# A minibinder against a putative methylmalonyl-CoA epimerase

The binder covered a largely acidic surface on a putative methylmalonyl-CoA epimerase from the Terrabacteria group, made up of the helix near the C-terminus and the neighboring loops and strands. It was a 66-residue minibinder that met this surface with its strands and one loop.

Target sequence: MFDAQRVVQIGVVVKNLDEAMQYYAENFGMGPFALMDSDVAAANYYGQRRPQHNRIALCRLGPVVFELIECLSGDCVHADYLKEHGEGVDHICFQVDNLEEEIKAFEARGFRYIEGDEREGFAYIDGDKVGGMKIEMVDYDMMAFYEKLLEEQNEGKE

Starting binder sequence: MRYRLGGFIVSLIPKKAEYYEDEDGYEVLALEVRANYYDADDEFLFTRDYPFIFKKVDGRWRLIAS

Predicted complex (target, then binder):
Amino acid sequence: MFDAQRVVQIGVVVKNLDEAMQYYAENFGMGPFALMDSDVAAANYYGQRRPQHNRIALCRLGPVVFELIECLSGDCVHADYLKEHGEGVDHICFQVDNLEEEIKAFEARGFRYIEGDEREGFAYIDGDKVGGMKIEMVDYDMMAFYEKLLEEQNEGKE
Amino acid sequence: MRYRLGGFIVSLIPKKAEYYEDEDGYEVLALEVRANYYDADDEFLFTRDYPFIFKKVDGRWRLIAS
């Protein structure tokens, strides 16, 4: 069952990832950022298999992960957001126990499953878009994902 | 995150994490990891679940069991 108290991430779409990281680090002490280059040949985008390539930066923000996304190429809902709104808060992400069941439950209520990969454990749904934000669901531990990614980044220096 | 392993592309996803302190006072991270395997053309092959156990040593997580 979806639980609004299980918030795990806030996602922001930006035009320039390096500038955004610098802004948040210098002005608010946010970080350390873990970087991910997400280049997927066949992501699910509105029921179609489409390539997408994004740069992503993650950091801890209290009990949640703060995500910055720069779209480099391809088709994705974050690129759509940037085109329509410019930079801004793209989504809030919640952890669920069973992603497939939650997607079905939301679709039965008139929401659309607009982008995701159930094998990779994430899905974006779009309803009335109050405030311009999407809702994301993940079936994994977002903070553990960030910590693992940061550790791998540090090991690469050795 | 995707890794190249023996002709496969592998994605590792930490489904669950449990943090605790062991009997000797070391910090432990127990993960239930979903591993997705893809071929070189990024086509899905199969999924496997693995337990991964890490112990924090000198400020770094080190894999001690899987």

All structures and binding outcomes here were computed, and none was measured. Each design was made from, and compared with, the best binder so far, called the parent sequence. Every swap was in the binder.

## The strands facing the target's loops and helix

The first design combined S11H, K15M and Y19M. S11 had hydrogen-bonded to target E120, K15 had paired its backbone with that of target D141, and Y19 had lain against target E147 and hydrogen-bonded to it. The design scored far below the parent sequence. It could not be placed reliably on the target, so disrupted hydrogen bonds to the glutamates were only a possible cause.

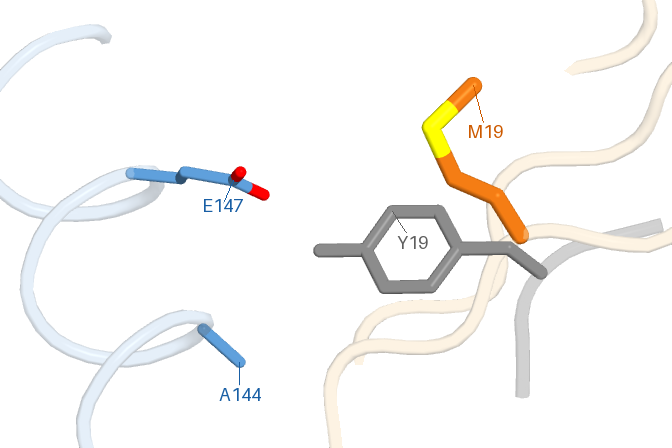
Y19M overlaid on the parent pose near target A144 and E147, with the old side chain gray, the new one orange and target residues blue. These views use one predicted model apiece and draw its polar contacts as dashes; only those that persist from model to model count as bonds in the text.

K15H came next, together with R34W. K15 had made its backbone bond to target D141, while R34 had formed a salt bridge with target D139 and a hydrogen bond to the backbone of target R119. The calculation strongly disfavored the pair and gave no dependable pose. The lost salt bridge, which tryptophan cannot make, may have contributed.

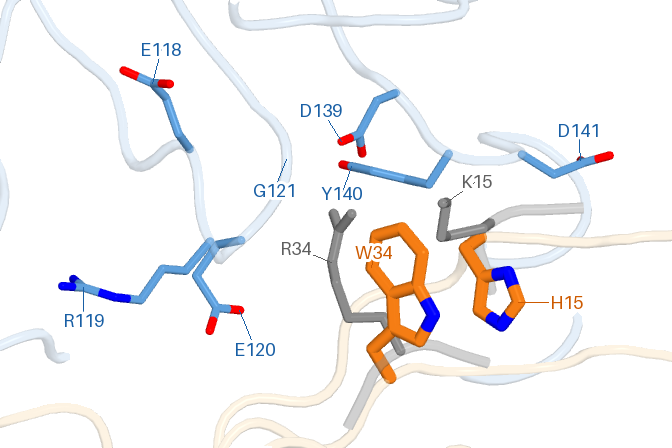
R34W and K15H overlaid on the parent pose near target R119, E120, D139 and D141.

M1L, R34A and F44I altered the methionine resting on target L149, the arginine bonded to target R119 and D139, and the phenylalanine lying against target R119. The modelled interface deteriorated sharply, and the binder's position became uncertain. Alanine lacked arginine's reach and charge, though its effect could not be separated from the other swaps.

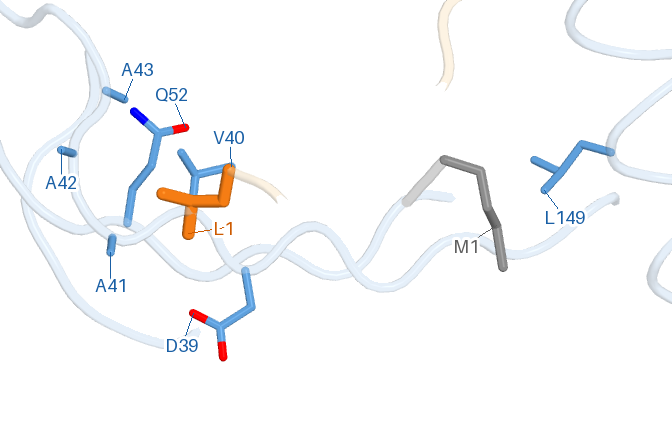
M1L overlaid on the parent pose, with target D39, V40, A41 and L149.

Another design paired M1V with Y38Q. M1 had touched target L149, and Y38 had hydrogen-bonded to target E120. It was far inferior by the score, with no trustworthy placement. Both new side chains were shorter and may have fallen short of those partners.

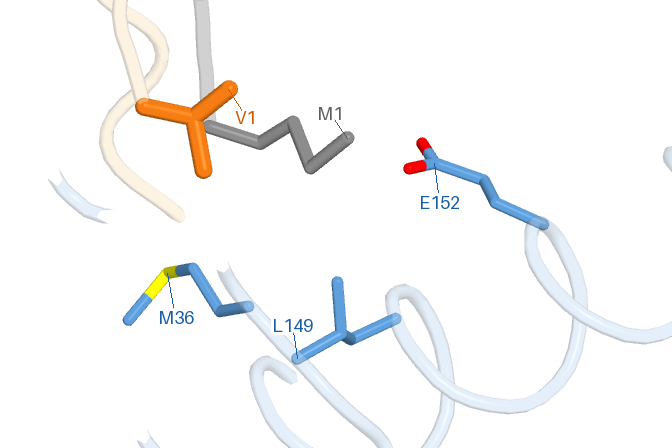
M1V overlaid on the parent pose near target M36, L149 and E152.

## The binder's loop and adjoining strands

D42F alone replaced a loop aspartate that had sat against target A41 and hydrogen-bonded to its backbone. The swap was computed to be highly unfavorable. No reliable pose emerged, but a bulky ring unable to accept that hydrogen bond probably suited the spot poorly.

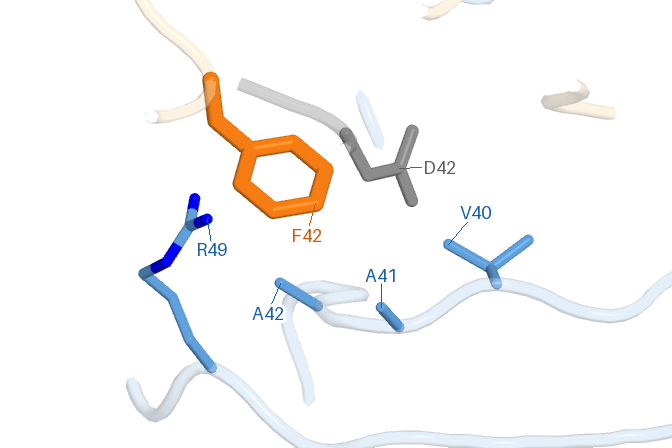
D42F overlaid on the parent pose near target V40, A41, A42 and R49.

In the same loop, F44R exchanged the ring lying against target R119 for an arginine. This design fell far below the parent sequence in score and had no settled position. Repulsion between the two arginines was a plausible reason.

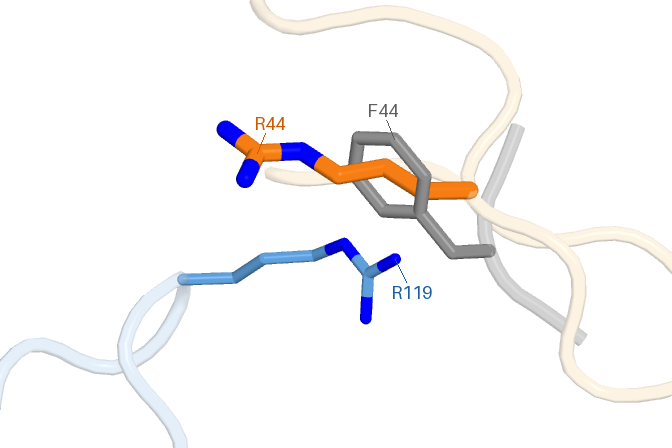
F44R overlaid on the parent pose beside target R119.

Y3A, S11T and R60F each changed a glutamate's partner. Y3 had touched and hydrogen-bonded to target E152, S11 had bonded to target E120, and R60 had formed a salt bridge with target E158. The combination was heavily disfavored by the calculation. Its pose was unresolved, although removing polar partners from an acidic surface may have been costly.

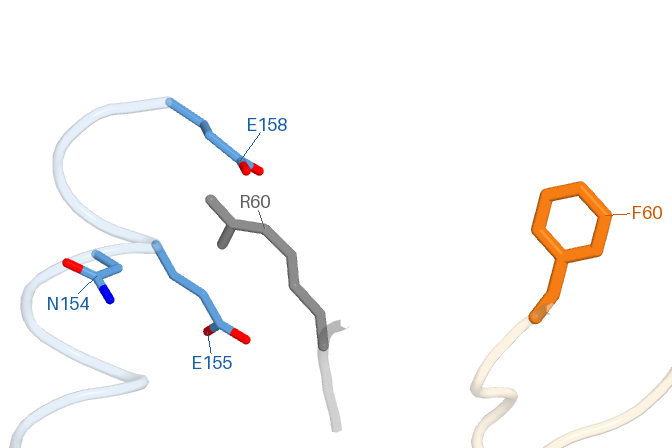
R60F overlaid on the parent pose near target N154, E155 and E158.

On the second strand, S11V and A17L replaced the serine bonded to target E120 and the alanine resting on target D141. The design scored below the parent sequence and could not be positioned with confidence. Valine's lack of a hydroxyl or leucine's bulk might have been responsible.

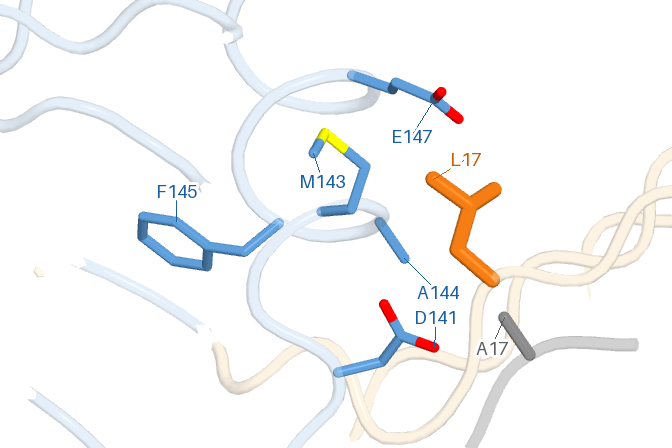
A17L overlaid on the parent pose near target D141, M143, A144 and E147.

R34E, made alone, reversed the charge of the residue bonded to target D139 and the backbone of target R119. The modelled interface deteriorated greatly, leaving no credible pose. Glutamate would be expected to repel target D139, and the result suggested that arginine's charge and hydrogen bonding mattered here.

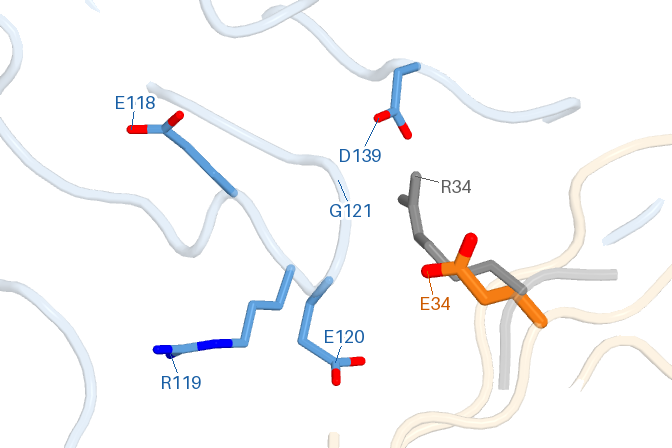
R34E overlaid on the parent pose near target R119, E120 and D139.

L31M and R34F followed on the third strand. L31 had only grazed target A144, whereas R34 had linked target R119 and D139. By the score this design was much inferior, and its placement was again uncertain. Loss of the arginine was the likelier cause, given the other swaps at that position.

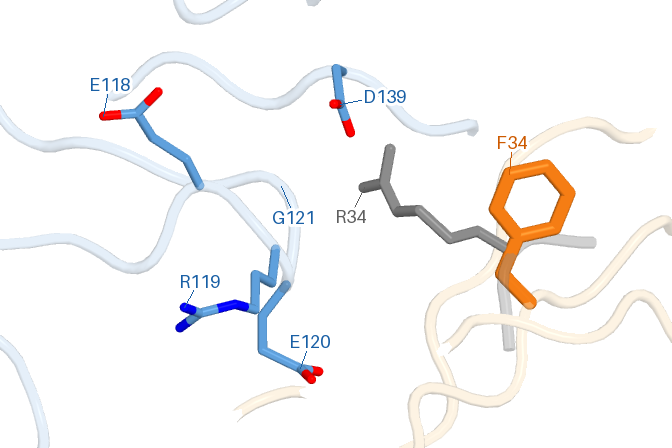
R34F overlaid on the parent pose near target R119, G121 and D139.

## Along the target's C-terminal helix

The parent sequence was still the starting binder when F54Y added a hydroxyl to a fourth-strand ring that had rested on target K148. The design scored far above it and became the new parent sequence. Y54 now lay against target E151, while binder L12 and F52 gained contact with target K148. The more polar ring may have helped the strands settle against this charged helix.

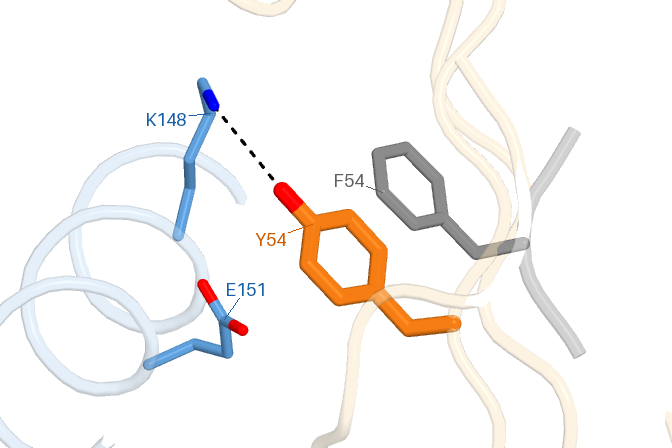
F54Y with target K148 and E151.

I13V and F52E were then made together. I13 had touched target E120 and Y140, and F52 had leaned on target K148. The modelled interface improved, and both swaps were carried forward. V13 kept the same neighbors, while E52 formed a salt bridge with target K148. That charge pair was the likelier source of the gain, though neither swap was tested alone.

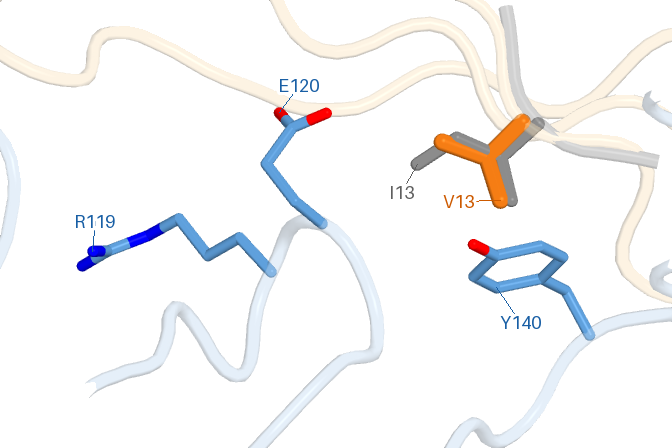
I13V with target R119, E120 and Y140.

L31F and R62N changed two marginal residues: L31 had just brushed target A144 and K148, and R62 had scarcely reached target E151. The pair was computed to be very unfavorable. F31 pressed on target A144 and K148, binder P14 reached target K148, and binder K15 regained its backbone bond to target D141. However, binder L12, A17 and W61 lost contact with target K148, D141 and E147, respectively. The larger ring may have displaced its neighbors.

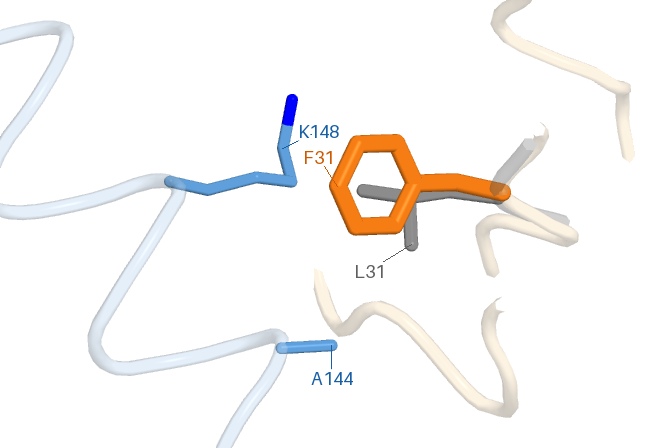
L31F with target A144 and K148.

The next design carried A17R, E52K and R60E. A17 had rested on target D141, E52 had paired with target K148, and R60 had touched target N154 and formed a salt bridge with target E158. It scored far below the parent sequence. R17 made salt bridges with target D141 and E147, but K52 and E60 found no stable partners. The two charge reversals probably outweighed anything R17 added.

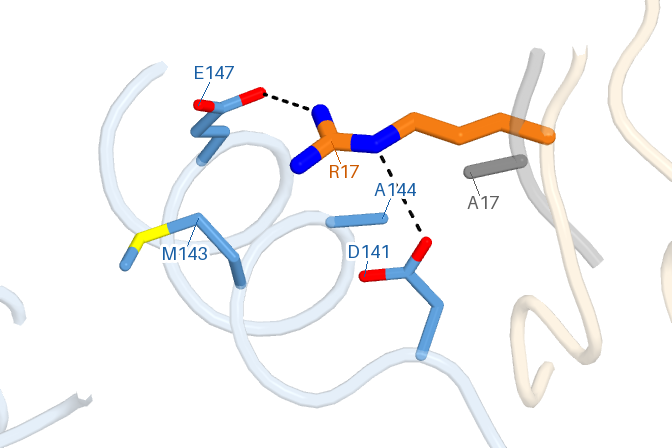
A17R with target D141, M143, A144 and E147.

P14Y, Y54E and R62H were tried together. P14 had covered target A144 and F145 and made a backbone bond to target D141. Y54 had by now hydrogen-bonded to target K148 while touching target E151, which R62 only skimmed. The calculation disfavored the design. Y14 kept proline's contacts and reached target K148, and E54 formed a salt bridge with that lysine, but binder L12 and E52 lost hold of it. The new residues seemed to compete with its existing partners.

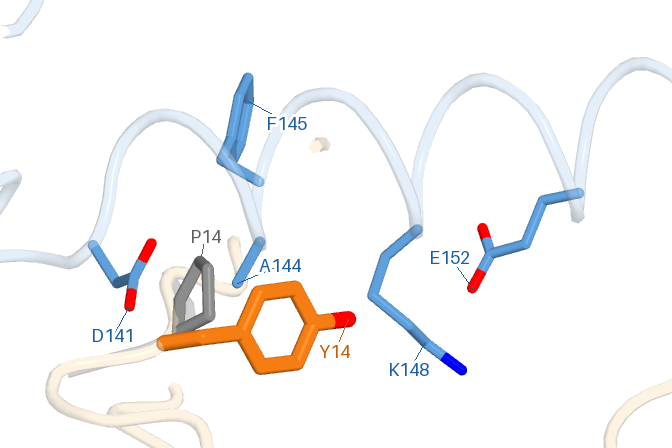
P14Y with target D141, A144, F145, K148 and E152.

## The binder's loop and second strand

F44K put a lysine in place of the ring against target R119. The swap was computed to be unfavorable. K44 still touched target R119, and binder R2 came near that arginine while gaining salt bridges to target D117 and E120. Binder V13 and N36 lost their contacts with target E120. As with F44R, positive charge appeared ill suited to this position.

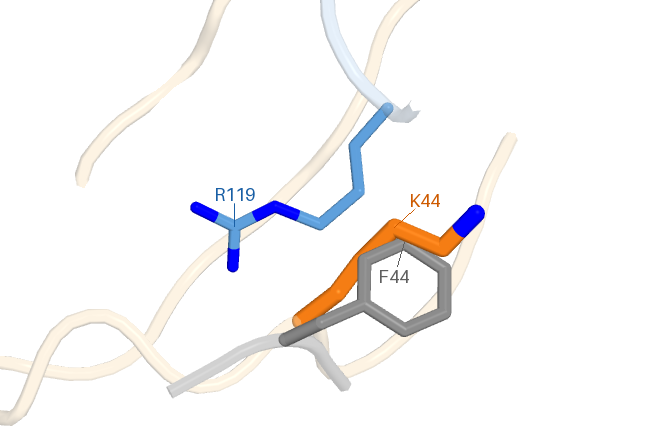
F44K beside target R119.

S11H, L31M and D42M made up another design. S11 had bonded to target E120, L31 had grazed target A144 and K148, and D42 had hydrogen-bonded to the backbone of target A41 and A42. The result was inferior by the score. H11 kept the hydrogen bond and M31 stayed marginal, but M42 made no lasting contact, and binder E43 lost its salt bridge to target R49. A loosened loop was the likely explanation, consistent with D42F.

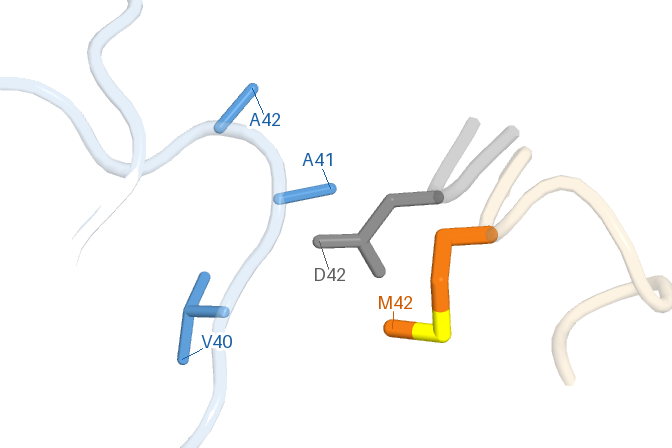
D42M with target V40, A41 and A42.

F44Y added a hydroxyl to the ring lying on target R119. It scored about level with the parent sequence, which was left unchanged. Y44 made the same contact, suggesting that either aromatic ring served.

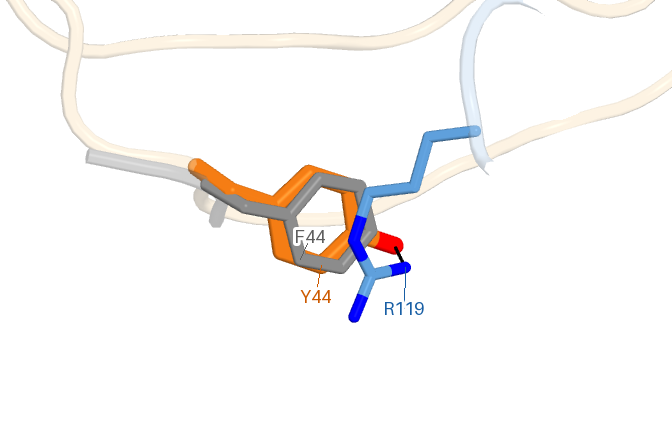
F44Y beside target R119.

F44Y was then combined with L12E and Y19R. F44 had lain on target R119, L12 had rested on target K148, and Y19 by this stage only brushed target M143, A144 and E147. The calculation favored the design, and all three swaps were kept. E12 formed a salt bridge with target K148 despite the like charge of target E152 nearby, R19 formed one with target E147, and Y44 stayed on target R119. Since F44Y alone had been neutral, the gain probably came from one or both new charge pairs.

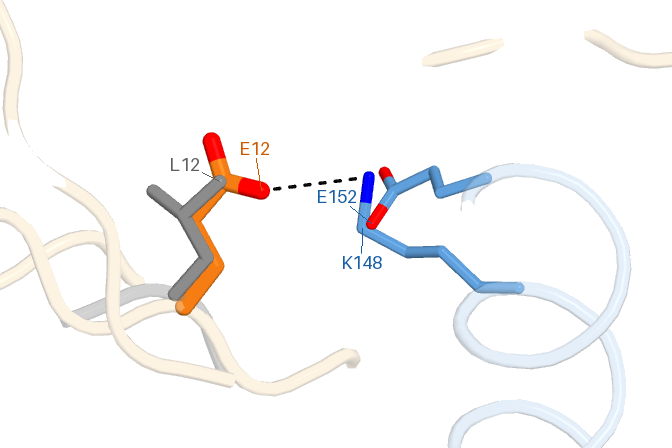
L12E with target K148 and E152.

## The whole interface

That design was the best overall and scored far above the starting binder, with a confidently predicted interface. It carried L12E, I13V, Y19R, F44Y, F52E and F54Y.

Final binder sequence: MRYRLGGFIVSEVPKKAERYEDEDGYEVLALEVRANYYDADDEYLFTRDYPEIYKKVDGRWRLIAS

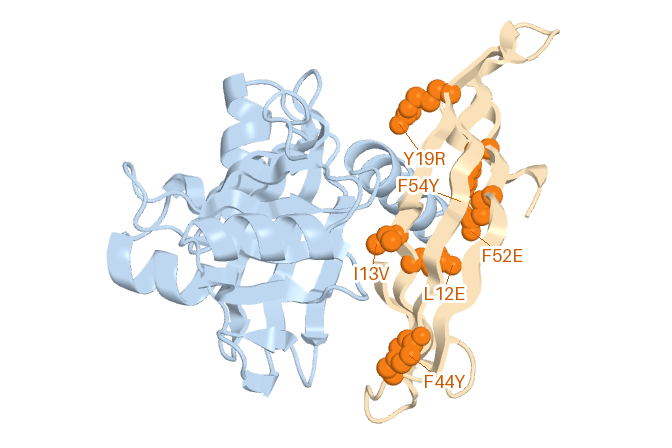
The final complex, with the target pale blue, the binder pale orange and side chains that differ from the start as orange spheres.

Along the target helix, the predictions favored tyrosine at binder position 54, the only swap shown to help by itself, which ended up hydrogen-bonded to target K148. They also favored designs with complementary charges: glutamates at 12 and 52 for target K148, arginine at 19 for target E147, and arginine at 60 for target E151 and E158. These positions were only changed in combination. Binder M1, V13 and P14 supplied nonpolar contact around target F145.

At the target's loops, the predictions favored keeping binder R34 for target D139 and the R119 backbone, binder D42 for the backbone of target A41, and an aromatic ring at 44 against target R119. Binder S11, N36 and Y38 remained as hydrogen-bond donors to target E120. The calculations argued against replacing binder R34, putting a nonpolar residue at 42 or placing positive charge at 44. Less directly, they disfavored reversing the charges at 52 and 60, and adding large rings at 14 or 31 beside target K148.